Researcher: A loop tryptophan stands out at this site on the target, a DUF427 domain-containing protein from Alphaproteobacteria.

The target sequence is: MARATLNGVVLADSEAVEIVEGCLYFPGDRVAVERLEPCRIRTICPWRGVATYYDVRVDDHVEPAAAWSYEEPKRRARRLEGHVAFWKAIDVEP

The starting minibinder, 90 residues long, is: NEALKLAAEIMKHHGADVFVSNDLFEKEFAEVQAKLKAAGDDEEEQLRIMIEGKKKVKAKAKDNPELAKAASDSIAKLEEKLAEAIKRNQ

How do they meet?

Modeller: The binder's first helix lies against that tryptophan, target W87, a short strand pairs with target R42 and I44, and two more helices cover target I44 and P46. All structures and outcomes here are computed, not measured. Each candidate makes swaps in the template, the best binder so far, and is compared with it.

Researcher: I need a binder at least as good as the template. Does V18W clear that bar?

Modeller: No, it is predicted to fall short. In the loop after helix 1, binder V18 rests on target T43. Tryptophan keeps that contact and reaches target R48, but binder I10 loses target Y53, suggesting that the bulk disturbs nearby packing.

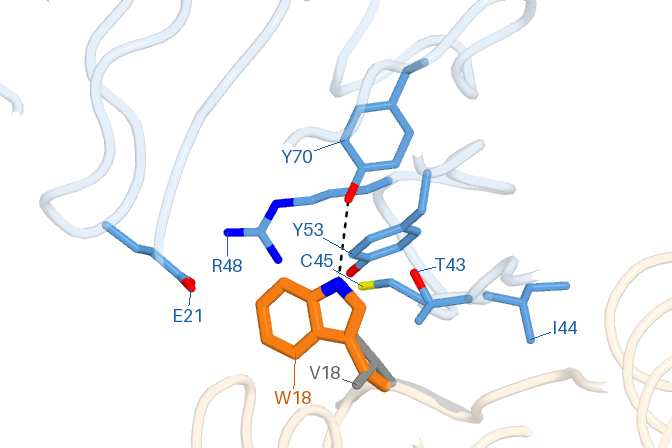
V18W near target T43, R48 and Y53, with the old side chain gray, the new one orange and target residues blue. These views use one predicted model apiece and draw its polar contacts as dashes; some don't hold up in repeat predictions, and the text doesn't count them.

Researcher: Explain what F29G does to binding.

Modeller: It enhances predicted binding, and this candidate becomes the template. Binder F29, in helix 2, lies against target R42, T43, I44 and V50, whereas glycine only grazes I44. Elsewhere, binder H14 gains a hydrogen bond to target Y53, and binder F19 and Q33 gain packing against target I44 and V50, respectively. Binder H14, V20 and L36 each lose some packing. Removing the ring may let the surrounding interface settle better.

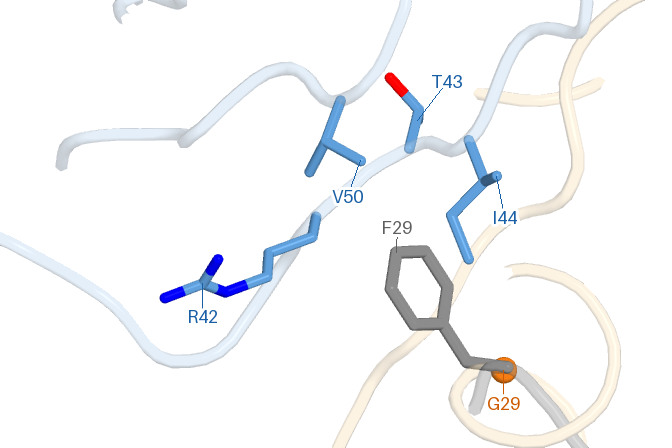
F29G beside target R42, T43, I44 and V50.

Researcher: Is binding gained or reduced with E9Y and M50I together?

Modeller: Greatly reduced, in the prediction. In helix 1, tyrosine keeps binder E9's contact with target W87 and adds target K88. In helix 3, isoleucine meets target P46 as methionine does. Among other shifts, binder I10 loses target Y53, and binder E26 loses its salt bridge to target R40. Those losses may matter, but neither swap can be blamed alone.

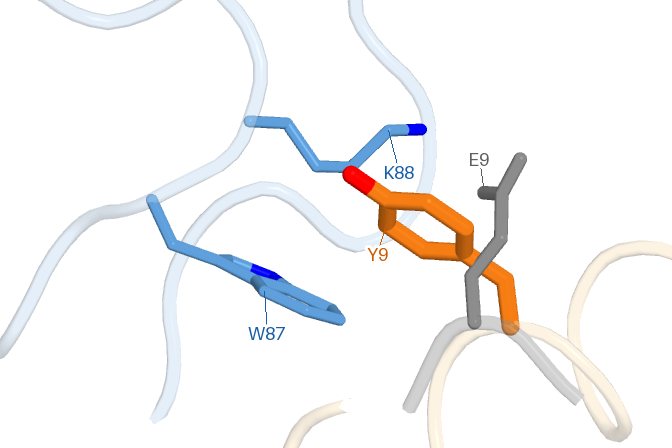
E9Y beside target W87 and K88.

Researcher: Tell me whether L4V affects how the binder binds the target.

Modeller: It isn't predicted to, so the template keeps L4. Neither side chain at this helix 1 position makes lasting contact with the target, which probably explains the tolerance.

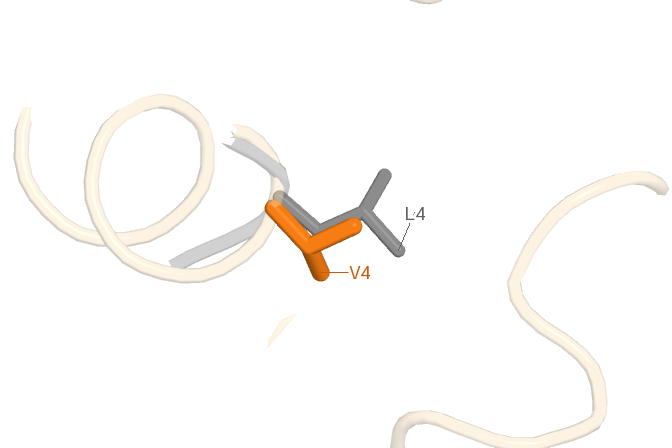
L4V, with no target residue near enough to draw.

Researcher: Does the L6F candidate at least match the template?

Modeller: No, its modelled binding is weaker. Binder L6, in helix 1, sits against target I41 and A65. Phenylalanine keeps I41 but trades A65 for target P64, while binder I10 parts from target Y53. The flat ring seems to fit less well than branched leucine.

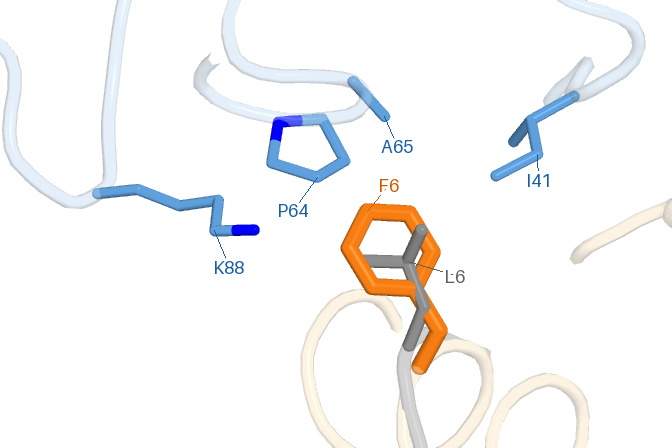
L6F among target I41, P64 and A65.

Researcher: What does F19I do to binding?

Modeller: It impairs predicted binding. Binder F19, in the strand, holds target I44 through both a backbone hydrogen bond and side-chain packing. Isoleucine retains only the bond, so being hydrophobic is apparently not enough without the ring's reach.

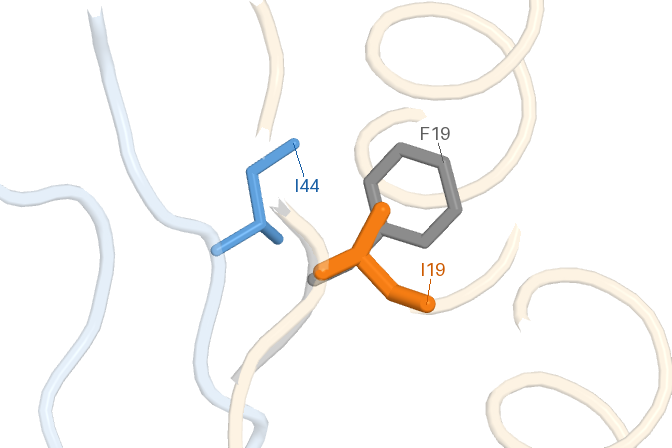
F19I next to target I44.

Researcher: Is binding gained or reduced with N22Y?

Modeller: Reduced, as computed. Binder N22, in the loop after the strand, just brushes target R40 and I41. Tyrosine settles against I41, but binder D23 stops packing against target R40. The new contact may come at its neighbour's expense.

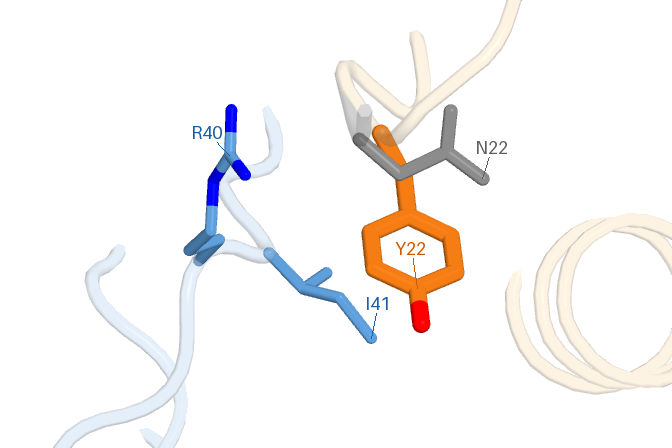
N22Y near target R40 and I41.

Researcher: Tell me whether V20H affects binding.

Modeller: It seems to: predicted binding weakens sharply. Binder V20, in the strand, skims target I41, R42 and T43. Histidine presses against I41, while binder I10 loses target Y53 and binder Q33 loses target I44. A larger, more polar side chain probably sits badly where the strands meet.

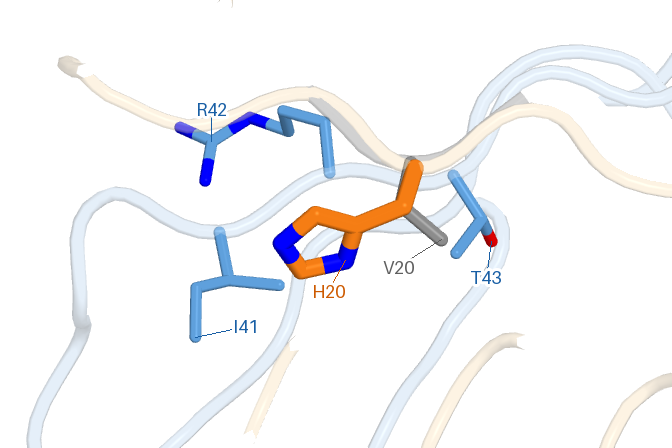
V20H opposite target I41, R42 and T43.

Researcher: Is a candidate with H13F and S21R at least as good as the template?

Modeller: Yes, it is predicted to surpass it, and both swaps carry forward. In helix 1, phenylalanine keeps histidine's contacts with target W68 and W87 and adds target C23, a hydrophobic patch that plausibly suits a nonpolar ring. In the strand, arginine keeps serine's backbone bond to target R42 and lays its long side chain along R42 and I44. Binder V32 also gains target I44, though binder E26 loses its salt bridge. The credit cannot be divided between the swaps.

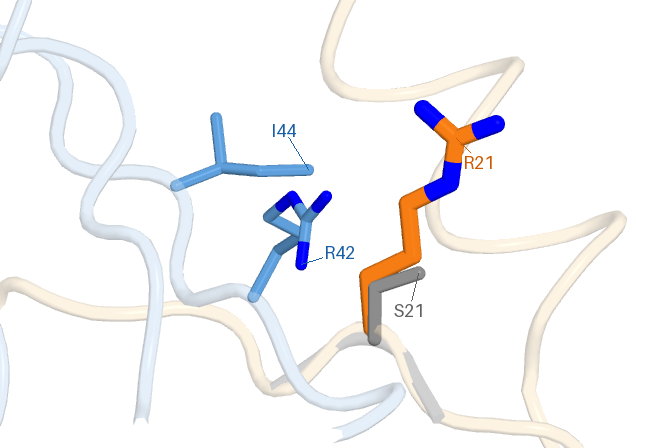
S21R alongside target R42 and I44.

Researcher: Explain what F13Y does to binding.

Modeller: It leaves predicted binding about unchanged, and F13 stays. Tyrosine keeps target W87 but loses target C23 and W68. Binder E9 also leaves W87, while binder D41 gains a salt bridge to target R75. An aromatic ring against W87 may be enough here.

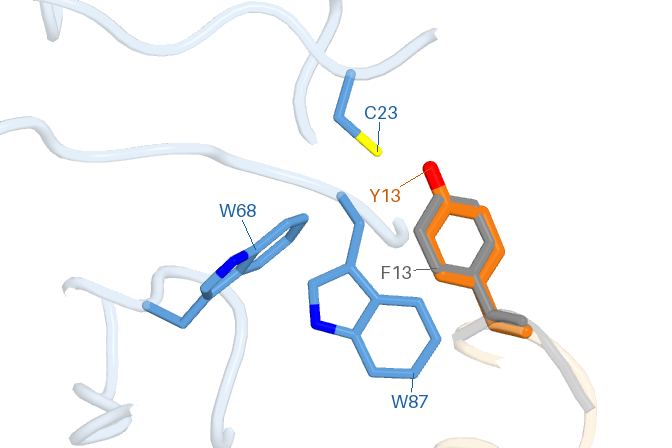
F13Y among target C23, W68 and W87.

Researcher: Is binding gained or reduced with E9D plus F13I?

Modeller: Reduced, the prediction says. Both helix 1 positions still touch target W87, but isoleucine lacks the ring's contacts with target C23 and W68. Binder L6 gains target W87, and binder I10 loses target I41. Tyrosine at 13 gives up C23 and W68 without penalty, so the cause may instead be the missing ring, the shorter aspartate, or both.

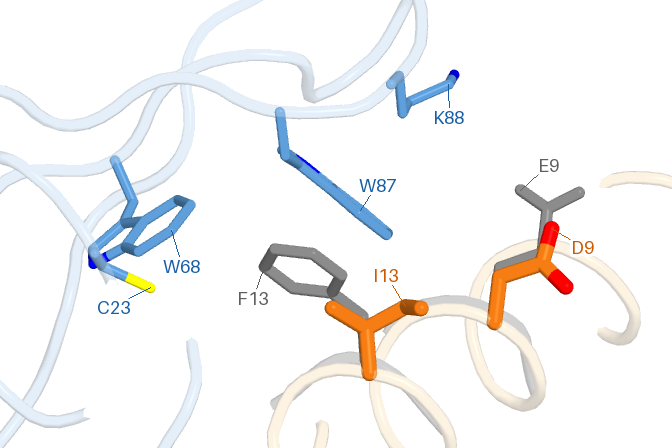
F13I and E9D near target C23, W68, W87 and K88.

Researcher: Tell me whether E9I with D17W affects binding.

Modeller: It appears to: modelled binding weakens. Isoleucine, like glutamate, touches target W87. In the binder's loop, tryptophan removes D17's negative charge from beside target E21 and meets target W47. That looks favorable, so the contacts don't explain the result.

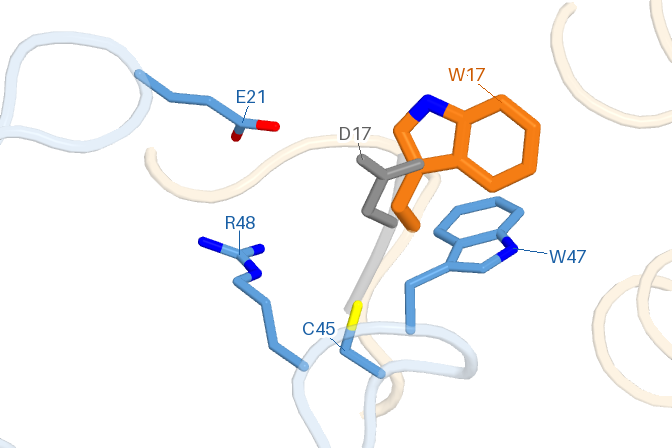
D17W near target E21 and W47.

Researcher: I need to match the template or beat it. Does Q46M qualify?

Modeller: Yes, it roughly matches it in the prediction, though the template keeps Q46. In helix 3, methionine retains glutamine's contact with target P46 and adds target W47. Binder D17 also reaches W47, and binder D41 forms a salt bridge with target R76, all without evident benefit.

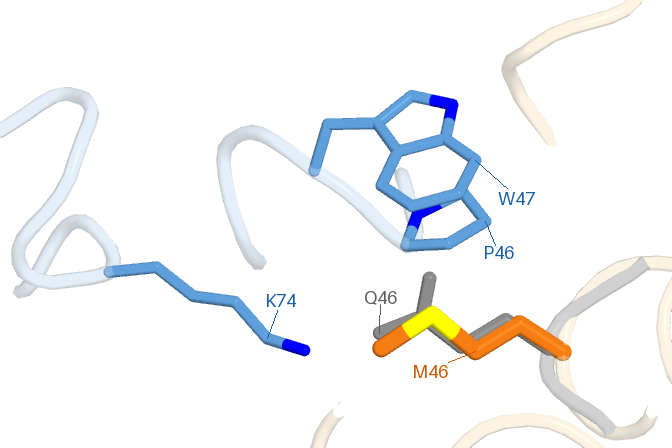
Q46M beside target P46, W47 and K74.

Researcher: What do H14L and F19Y together do to binding?

Modeller: They impair it, as modelled. Tyrosine preserves the strand's backbone bond and packing with target I44. In helix 1, leucine still touches target W68 but cannot make histidine's hydrogen bond to target Y53, and binder I10 loses target I41. The missing bond is a plausible cause, though neither swap is isolated.

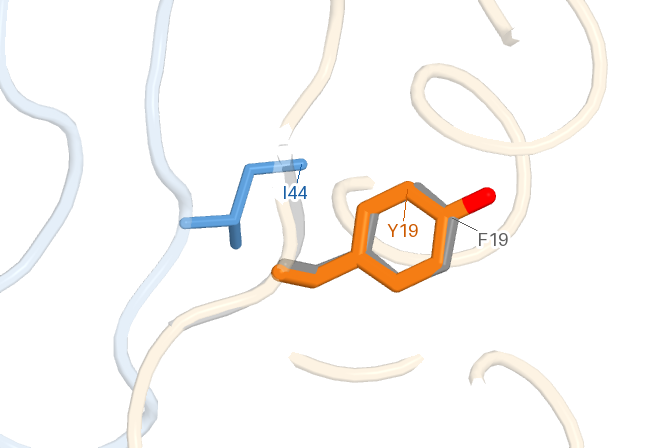
F19Y next to target I44.

Researcher: Is binding gained or reduced with I10Y?

Modeller: Predicted binding is reduced. Tyrosine in helix 1 touches target I41, Y53 and W87, just as isoleucine does. However, binder L6, E9 and F19 lose their packing against target A65, W87 and I44, respectively. The larger residue may prop the surfaces apart.

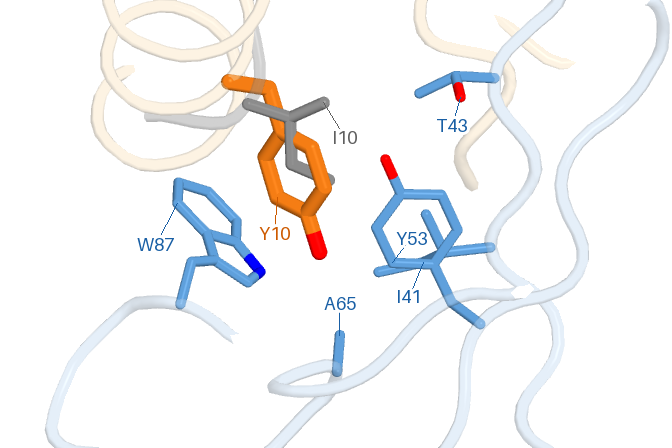
I10Y among target I41, Y53 and W87.

Researcher: Tell me whether V20F affects binding.

Modeller: It seems to: computed binding weakens. Phenylalanine turns valine's light touch on the target strand into packing against target I41. Binder H14 gains target W87, but binder I10 loses target I41 and Y53, and binder F13 loses target W68. Since histidine also fares poorly here, size looks like a problem regardless of polarity.

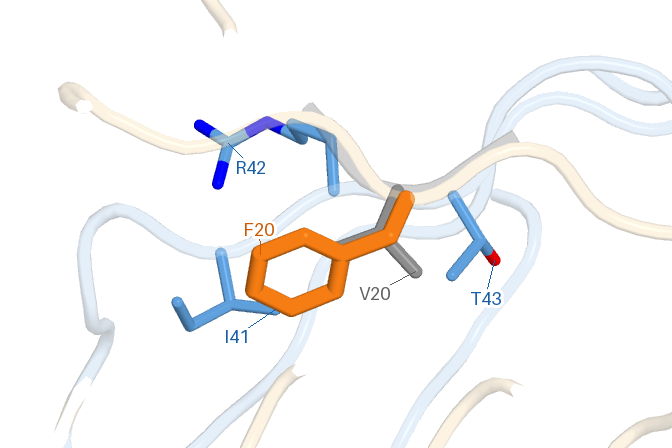
V20F opposite target I41, R42 and T43.

Researcher: Does H14W clear the bar set by the template?

Modeller: Yes, it is predicted to be about level, so H14 stays. Tryptophan keeps the hydrogen bond to target Y53 and the contact with target W68, and adds target R48. Binder E9 loses target W87 and binder I10 loses Y53, so those losses aren't always decisive. Histidine and tryptophan both offer a ring NH, which may explain why either serves.

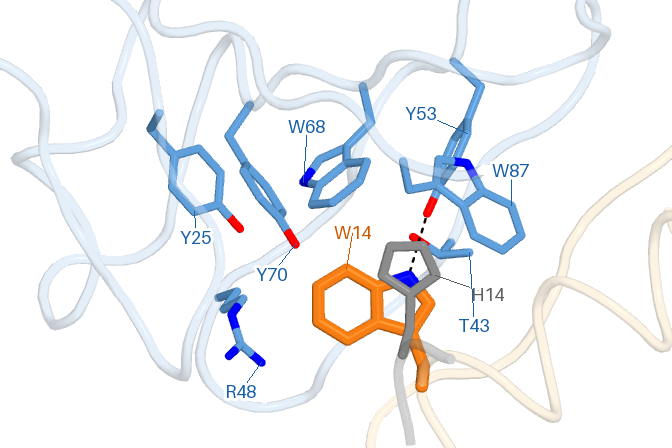
H14W among target R48, Y53 and W68.

Researcher: Which design is best overall?

Modeller: The template carrying F29G, H13F and S21R. It is predicted to bind far better than the starting design, with a confidently modelled interface.

Its sequence is: NEALKLAAEIMKFHGADVFVRNDLFEKEGAEVQAKLKAAGDDEEEQLRIMIEGKKKVKAKAKDNPELAKAASDSIAKLEEKLAEAIKRNQ

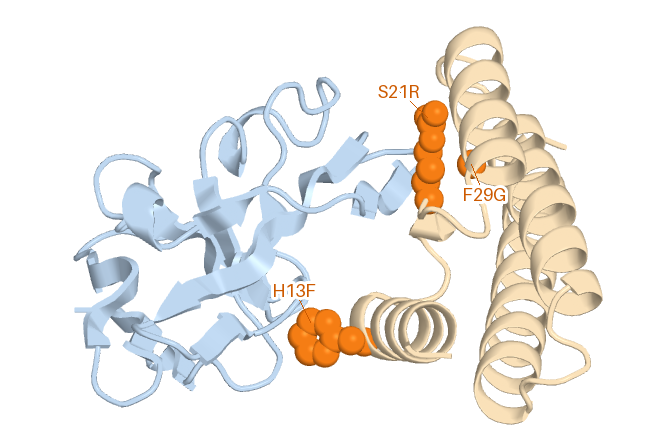
The final complex, with the target pale blue, the binder pale orange and the changes F29G, H13F and S21R as orange spheres.

Researcher: What does this target want from a binder?

Modeller: The predictions favor a helix fitted against target I41, Y53, W68 and W87. On the binder, that means branched aliphatic residues at 6 and 10, probably an aromatic ring at 13, and a ring at 14 that can hydrogen bond to target Y53. Glutamate is the cautious choice at 9, although its replacements appear only in paired swaps.

They also favor a strand whose backbone pairs with the target, binder F19 with target I44 and binder R21 with target R42, both side chains being long enough to pack there too. Beyond it, binder D23 forms a salt bridge with target R40, binder V32 and Q33 cover target I44, and binder L36, Q46 and M50 surround target P46.

Misplaced bulk is the main thing to avoid. The predictions prefer glycine to phenylalanine at binder position 29 and disfavor the rings tried at 6, 10, 18, 22 and especially 20. A larger side chain that makes a contact of its own often costs other residues theirs.